# Designing a nanobody against a Vibrio LprI domain protein

The target is a lysozyme inhibitor LprI N-terminal domain-containing protein from Vibrio.

Target sequence: MRLLALTLLVWTLSTPLTFAQPSFDCTLASQVAEKVICGSKELSQLDQKITQRYLDTLESAQDDITSLRQTQRQWLMERNKCEYGFDCILQQSLQRLRELNSSYSEPFSWGGVLRQSPSLDAARVGSTYERQPITVLAQQSEYWNGYPWFKVVANGLQAYQWGGIICDPSMPDKTYCEE

Starting nanobody, numbered sequentially along the chain: QVQLVESGGGLVQAGGSLRLSCAVSGRISILKLVGWFRQAPGKEREFVAGIRLSDGTTYVADSAKGRFTISRDNAKNSVYLQMDSLKPEDTALYYCAAAQSSFPRVRFAPPIFPYWGQGTQVTVSS

Computed backbone of the complex, before any changes:
Amino acid sequence: MRLLALTLLVWTLSTPLTFAQPSFDCTLASQVAEKVICGSKELSQLDQKITQRYLDTLESAQDDITSLRQTQRQWLMERNKCEYGFDCILQQSLQRLRELNSSYSEPFSWGGVLRQSPSLDAARVGSTYERQPITVLAQQSEYWNGYPWFKVVANGLQAYQWGGIICDPSMPDKTYCEE
Amino acid sequence: QVQLVESGGGLVQAGGSLRLSCAVSGRISILKLVGWFRQAPGKEREFVAGIRLSDGTTYVADSAKGRFTISRDNAKNSVYLQMDSLKPEDTALYYCAAAQSSFPRVRFAPPIFPYWGQGTQVTVSS
Repeated sequence: MRLLALTLLVWTLSTPLTFAQPSFDCTLASQVAEKVICGSKELSQLDQKITQRYLDTLESAQDDITSLRQTQRQWLMERNKCEYGFDCILQQSLQRLRELNSSYSEPFSWGGVLRQSPSLDAARVGSTYERQPITVLAQQSEYWNGYPWFKVVANGLQAYQWGGIICDPSMPDKTYCEE
Repeated sequence: QVQLVESGGGLVQAGGSLRLSCAVSGRISILKLVGWFRQAPGKEREFVAGIRLSDGTTYVADSAKGRFTISRDNAKNSVYLQMDSLKPEDTALYYCAAAQSSFPRVRFAPPIFPYWGQGTQVTVSS
């Protein structure tokens, strides 16, 4: 509980504006999986989401606080066994986020183009239908018409979709959830 | 697959009229919205008019209101843009586009439309 919060604040202020940090200090990362997370915008953003959901669940828990802490520790051990495996870490992270909150609303697409890169000029690689469930991996730095682009999983593909046709309830100011 | 083929472009004098056609083929049943966009040199692609396939509701951009009319012929699987009182600033490459979404809240933004034709040139001389 020392002055580490001040050093973390200074460190985070020196990072790019669009790159999310994981929930832990990357300069202190000792596990191989932690280093992989620190090198990935997508995994860092997922790590932040998991930690926030875990803390929210702890705060609202009436029973099972010990069980919740134990399952979080167990999950961290399983994630770390992925070592260099990006897809392994990704799947462990997605599964944990779902486990932490059964009431968590799944992101979906309003329907539209899936692209090879985060640009209107990028090649089309597919499309989504209205209210199609998707997985949001990471916000991109690219903006168009007031919304950022996102890296997503849809139709078994990793692709990019414009945030103005996505609803991710965890990011109501970066996506579009109004009916 | 969905394919869109535009026709009816050409050269016309200011004040004249043109009718653009968009022939829609392939898996038409997945489509909910068909629209016309245009792009002038050095400018971004902009919405002109659209039609919702479920009920025939039409949408026309302010720049084209009162001059352009969108319609459809279900028997021919075609969508038409009637352009009257043409002005030199209407000169552009006109695209037909189709979407699997009828969601109008992020109104007629290109990312909604996965299917596009190759475009037909409209040139309005003074």

All structures here are predicted, and every binding outcome is computed from them rather than measured.

## 1. F103E

Would F103E, in the binder's CDR3 loop, be a step backward? Yes, predicted binding worsens.

F103 rests against the target's W110 and Y176, whereas glutamate only grazes the target's E130, another acid. The binder's R105 gains a backbone hydrogen bond to Y176, but this apparently cannot replace the lost aromatic packing. The starting design remains the parent sequence.

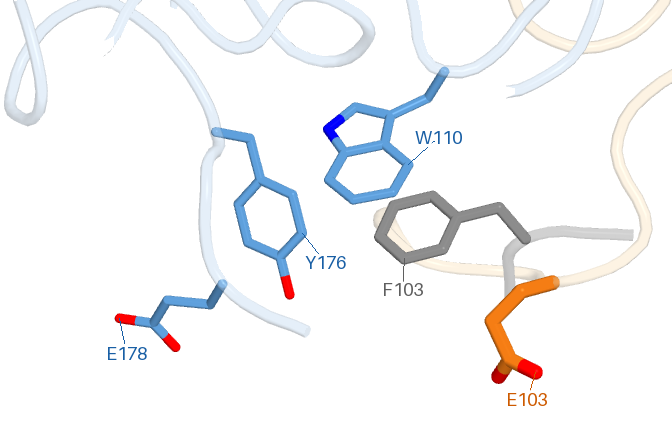
F103E near target W110, Y176 and E178, with the old side chain gray, the new one orange and target residues blue. Only one of the repeated predictions is pictured each time, with dashes for its possible hydrogen bonds; only those that persist from model to model count as bonds in the text.

## 2. S101H

A quick check on S101H: gain, loss or wash? A large predicted loss.

S101, also in CDR3, hydrogen-bonds to the backbone of target W110 and lies against G111. With histidine, the binder has no reliable modelled placement. A ring may be too big for a site so close to the target's backbone. Serine stays.

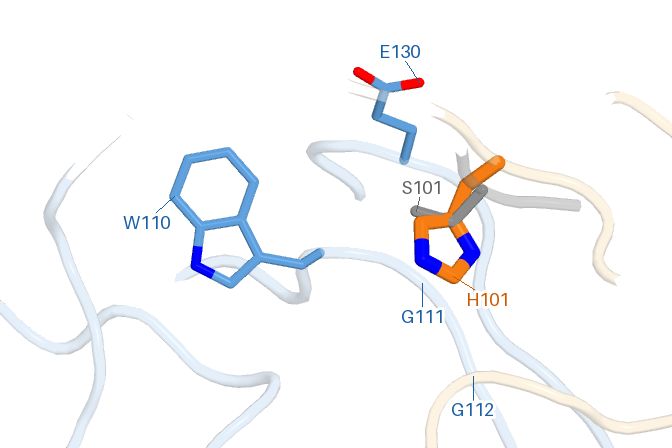
S101H beside target W110, G111, G112 and E130.

## 3. S101K and F113I

Imagine a binder that differs from the parent sequence only by S101K and F113I. How would its affinity compare? It is predicted to be far lower.

Lysine replaces the snug serine with a long, charged chain, while isoleucine replaces a CDR3 ring that only brushes target V113. The complex is too uncertain for new contacts to be read. Crowding at 101 is plausible, but the changes cannot be separated, and neither is kept.

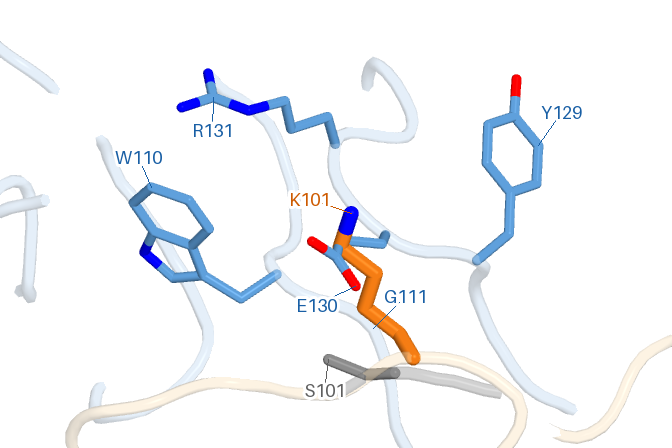
S101K, with the variant laid onto the earlier design's pose, near target W110, G111 and E130.

## 4. S101F

Is the S101F variant a weaker or stronger partner? Much weaker, the prediction says.

Phenylalanine is bulky and has no hydroxyl to offer the backbone of target W110. Again no dependable binding arrangement emerges, suggesting that hydrophobic surface is no substitute for serine's fit. The parent sequence stands.

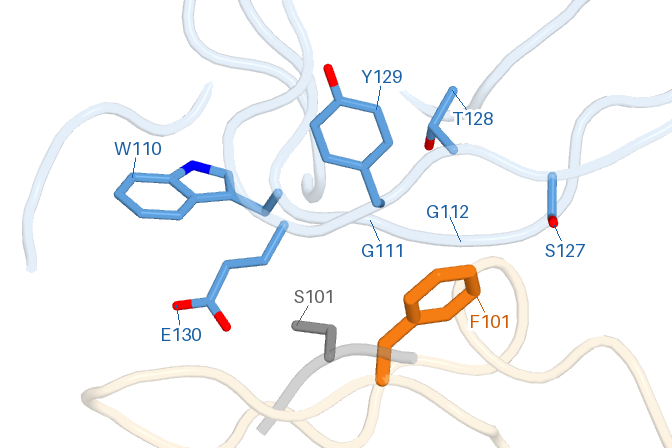
S101F among target W110, G111, Y129 and E130.

## 5. R105K and P114G

How do R105K and P114G together alter the interaction? The modelled interaction is greatly diminished.

In CDR3, R105 lies along target Y176 and E179 and hydrogen-bonds to E179's backbone. Lysine keeps the charge but makes no lasting contact. Glycine at 114 preserves the backbone hydrogen bond to target R124 but loses proline's packing against V113 and S127, although the binder's Y115 now leans on R124. Either change could be responsible, and both are dropped.

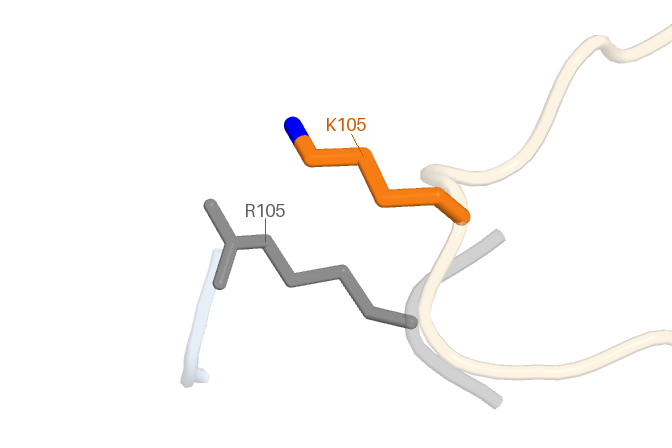
R105K, with the old binder laid onto the new pose and no target residue close enough to draw.

## 6. F103S

Would F103S set this binder back? Yes, computed binding worsens.

Serine gives up the ring's contacts with target W110 and Y176 and finds no stable replacement. Since a neutral residue falls short just as glutamate does, the missing ring is a likelier explanation than charge alone. F103 is retained.

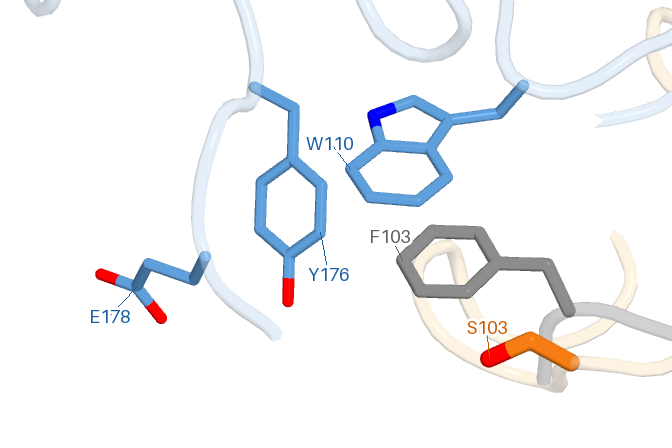
F103S near target W110, Y176 and E178.

## 7. S101D

Is S101D a gain, a loss or a wash? A large loss, as modelled.

Even this modest enlargement leaves the binder without a trustworthy placement. Aspartate cannot normally donate a hydrogen bond as serine's hydroxyl can to the backbone of target W110. Aromatic, basic and acidic replacements all outsize serine, so the site probably needs something small and polar. Serine stays.

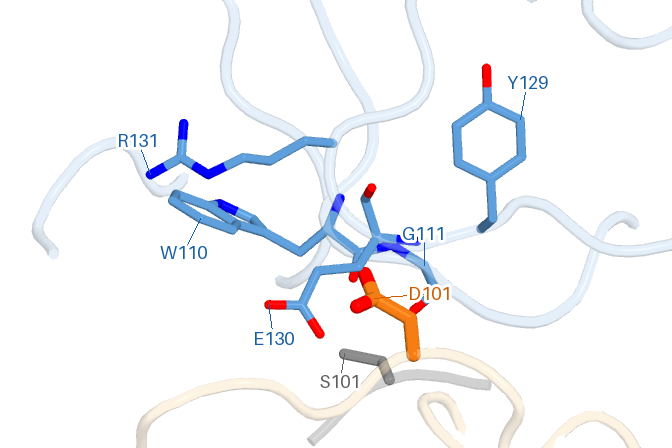
S101D, with the variant laid onto the earlier design's pose, near target W110, G111 and E130.

## 8. I112L and Y115W

Suppose only I112L and Y115W are introduced, both in CDR3. How would affinity compare? It is expected to be higher.

Leucine keeps isoleucine's light contact with target G111, G112 and I165 and also brushes W110. Tryptophan skims R124, where tyrosine skimmed both R124 and S127. The firmer gains are elsewhere: binder Q100 settles against target Y129, and binder P114 against target G112. The loop may sit better, though neither change can be credited alone. Both enter the parent sequence.

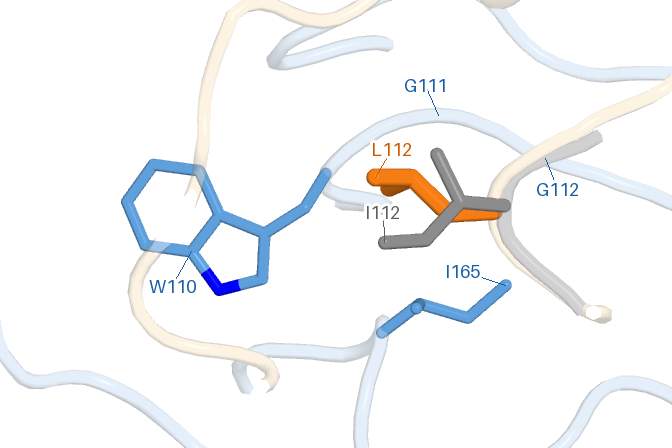
I112L beside target W110, G111, G112 and I165.

## 9. P110I

Does P110I make a weaker or stronger partner? Apparently neither, by prediction.

In the parent sequence, this CDR3 proline only lightly meets target V113 and W144. Isoleucine is similarly loose against L120 and W144. Trading one marginal nonpolar contact for another seems to matter little, so proline remains.

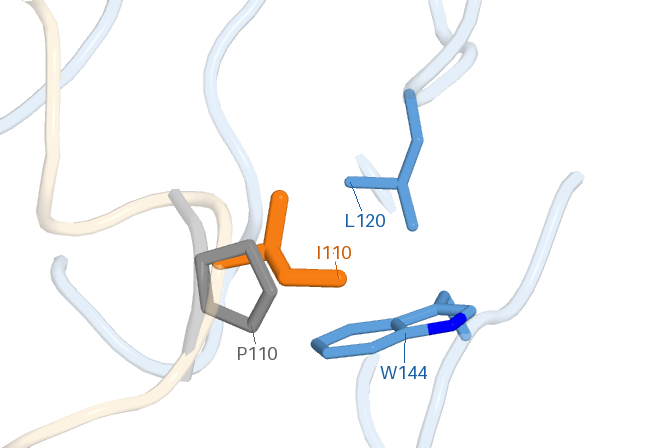
P110I next to target L120 and W144.

## 10. V106F

What does V106F do to the interaction? The predicted interaction is enhanced.

Valine, in CDR3, sits against target W162 and I165. Phenylalanine keeps W162, on a strand, and reaches Y147 and G164 in the loops, plausibly filling an aromatic patch that valine cannot span. Binder F103 takes up I165, and S101 closes onto G111.

The gain comes despite losing a hydrogen bond from binder S102 to target E130, along with the packing of binder R105 against E179 and binder A109 against W162. V106F joins the parent sequence.

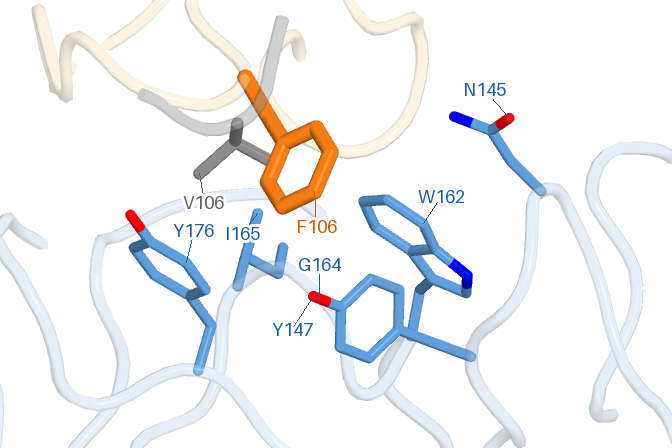
V106F among target Y147, W162, G164 and I165.

## 11. F106L

Would F106L be a step backward? Yes, modelled binding declines.

Leucine leaves target Y147, W162 and G164 for W110, I165 and Y176. Binder S102 regains its hydrogen bond to target E130, and F103 and R105 meet E179. However, binder S101 loses its contacts with G111 and E130, and F103 leaves I165. With valine and leucine both behind phenylalanine, the ring's reach and flat shape seem to matter beyond hydrophobicity. F106 stays.

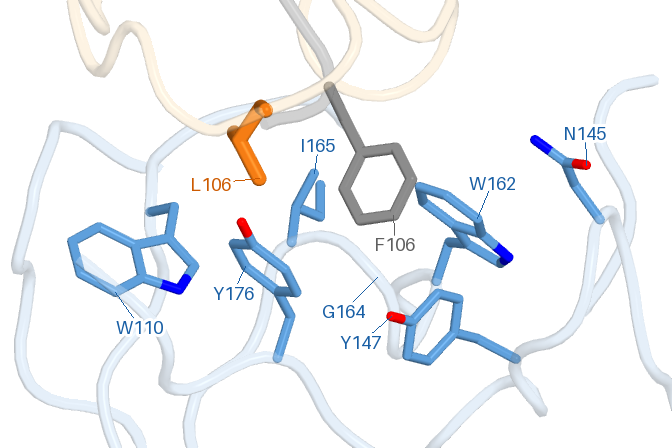
F106L amid target W110, Y147, W162, I165 and Y176.

## 12. R105I

Gain, loss or wash for R105I? A predicted loss.

Isoleucine rests against target Y176 just as arginine does, and binder F106 now reaches Y176 too. Yet binder S101 slips from G111, and F103 from I165. Perhaps arginine helps position the loop in a way that neither isoleucine nor lysine does, though the contacts at 105 do not explain this loss. Arginine is kept.

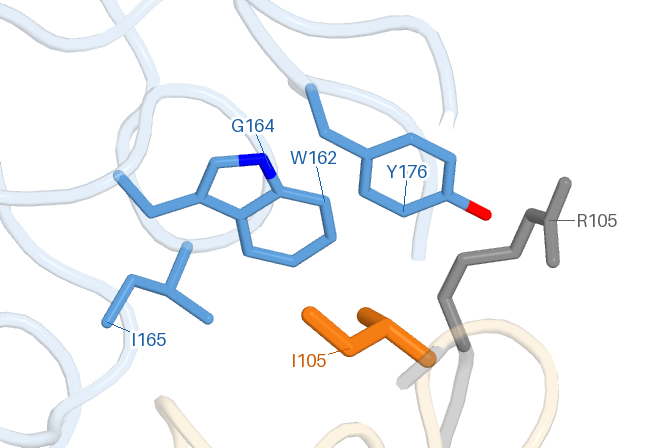
R105I near target W162, I165 and Y176.

## 13. L112G and P114I

Picture the parent sequence with only L112G and P114I. Where would its affinity fall? Lower, by prediction.

Glycine at 112 still skirts target G111, G112 and I165. Isoleucine at 114 retains G112, S127 and the backbone hydrogen bond to R124, but loses proline's packing against V113 and R124. Binder Q100 lets go of S127 and Y129, and S101 of G111.

New contacts do not compensate: the binder's framework E44 hydrogen-bonds to target W144, R105 meets W110, and F106 meets Y176. Adding a glycine and removing a proline could each loosen CDR3, and neither change is carried forward.

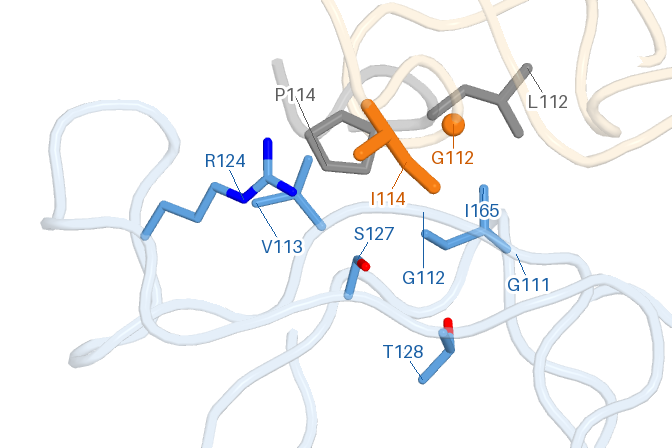
P114I and L112G near target G112, V113, R124, S127 and I165.

## 14. F113M

Is the F113M variant a weaker or stronger partner? Stronger, the prediction indicates.

Both side chains merely brush target V113, so direct contact does not explain the gain. Flexible methionine may let its neighbours settle: binder Q100 now lies against target T128, P110 against L120, and L112 against I165.

Meanwhile, the salt bridge from K32 in CDR1 to target E130 disappears, as do S101's hydrogen bond to E130 and A109's contact with W144. F113M enters the parent sequence.

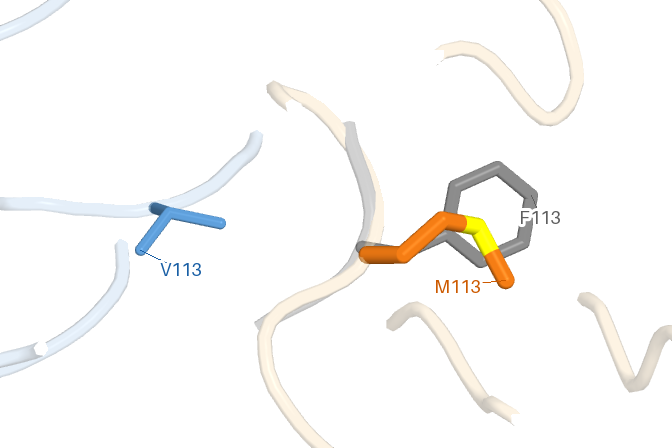
F113M beside target V113.

## 15. P111Y

How does P111Y alter the interaction? The computed interaction is sharply diminished.

Binder P111 nestles among target L120, W144 and W162, its backbone hydrogen-bonded to the backbone of strand residue V113. Tyrosine keeps the hydrophobic neighbours but trades that bond for one to R115. Binder F103 loses Y176, P110 loses L120, and P114 loses V113, despite new hydrogen bonds from Q100 and S102 to E130 and packing of P104 against W110. The larger side chain probably displaces the loop along the strand. Proline stays.

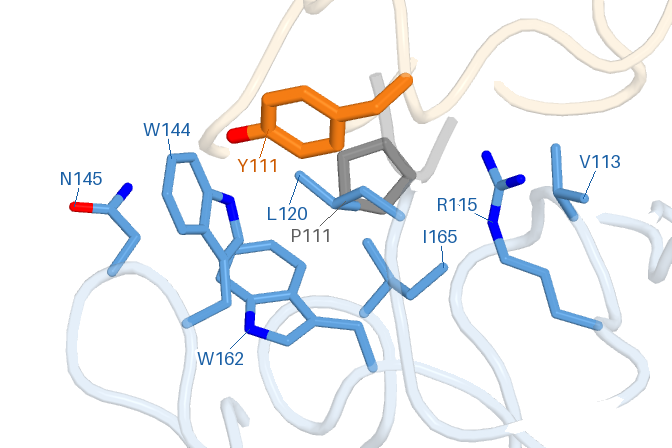
P111Y among target V113, R115, L120, W144 and W162.

## What this target wants from a binder

The best design carries V106F, I112L, F113M and Y115W. Its modelled interface is confident, and its predicted binding is far better than the starting design's.

Final sequence: QVQLVESGGGLVQAGGSLRLSCAVSGRISILKLVGWFRQAPGKEREFVAGIRLSDGTTYVADSAKGRFTISRDNAKNSVYLQMDSLKPEDTALYYCAAAQSSFPRFRFAPPLMPWWGQGTQVTVSS

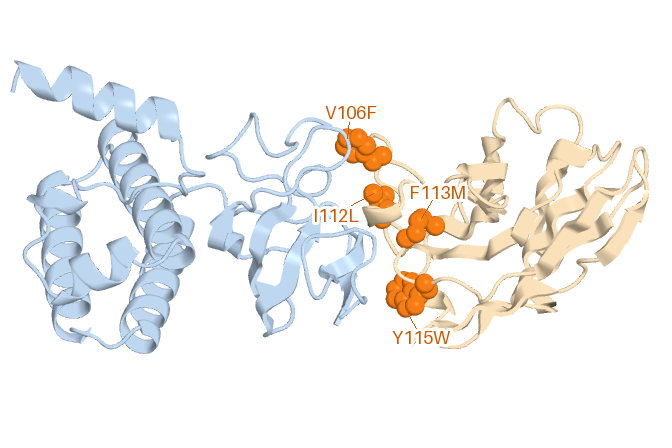
The whole final complex, with the target pale blue, the binder pale orange and side chains that differ from the start as orange spheres.

The predictions favor an interface carried by CDR3. They prefer small, polar serine at 101 against the backbone of target W110, an aromatic ring at 103 against W110, I165 and Y176, and another at 106 spanning Y147, W162 and G164. Arginine is preferred at 105, beside Y176, and compact proline at 111, where the binder's backbone pairs with V113.

Binder Q100 adds a hydrogen bond to target S127. Methionine at 113 appears to help indirectly, while position 110 tolerates isoleucine. L112, P114 and W115 are also favored, though tested only in paired changes.

The predictions argue against enlarging 101, removing the ring at 103 or 106, or putting bulky tyrosine at 111. Extra polar contacts with target E130 do not rescue variants that disturb the loop's packing, and some can be given up when the fit improves elsewhere.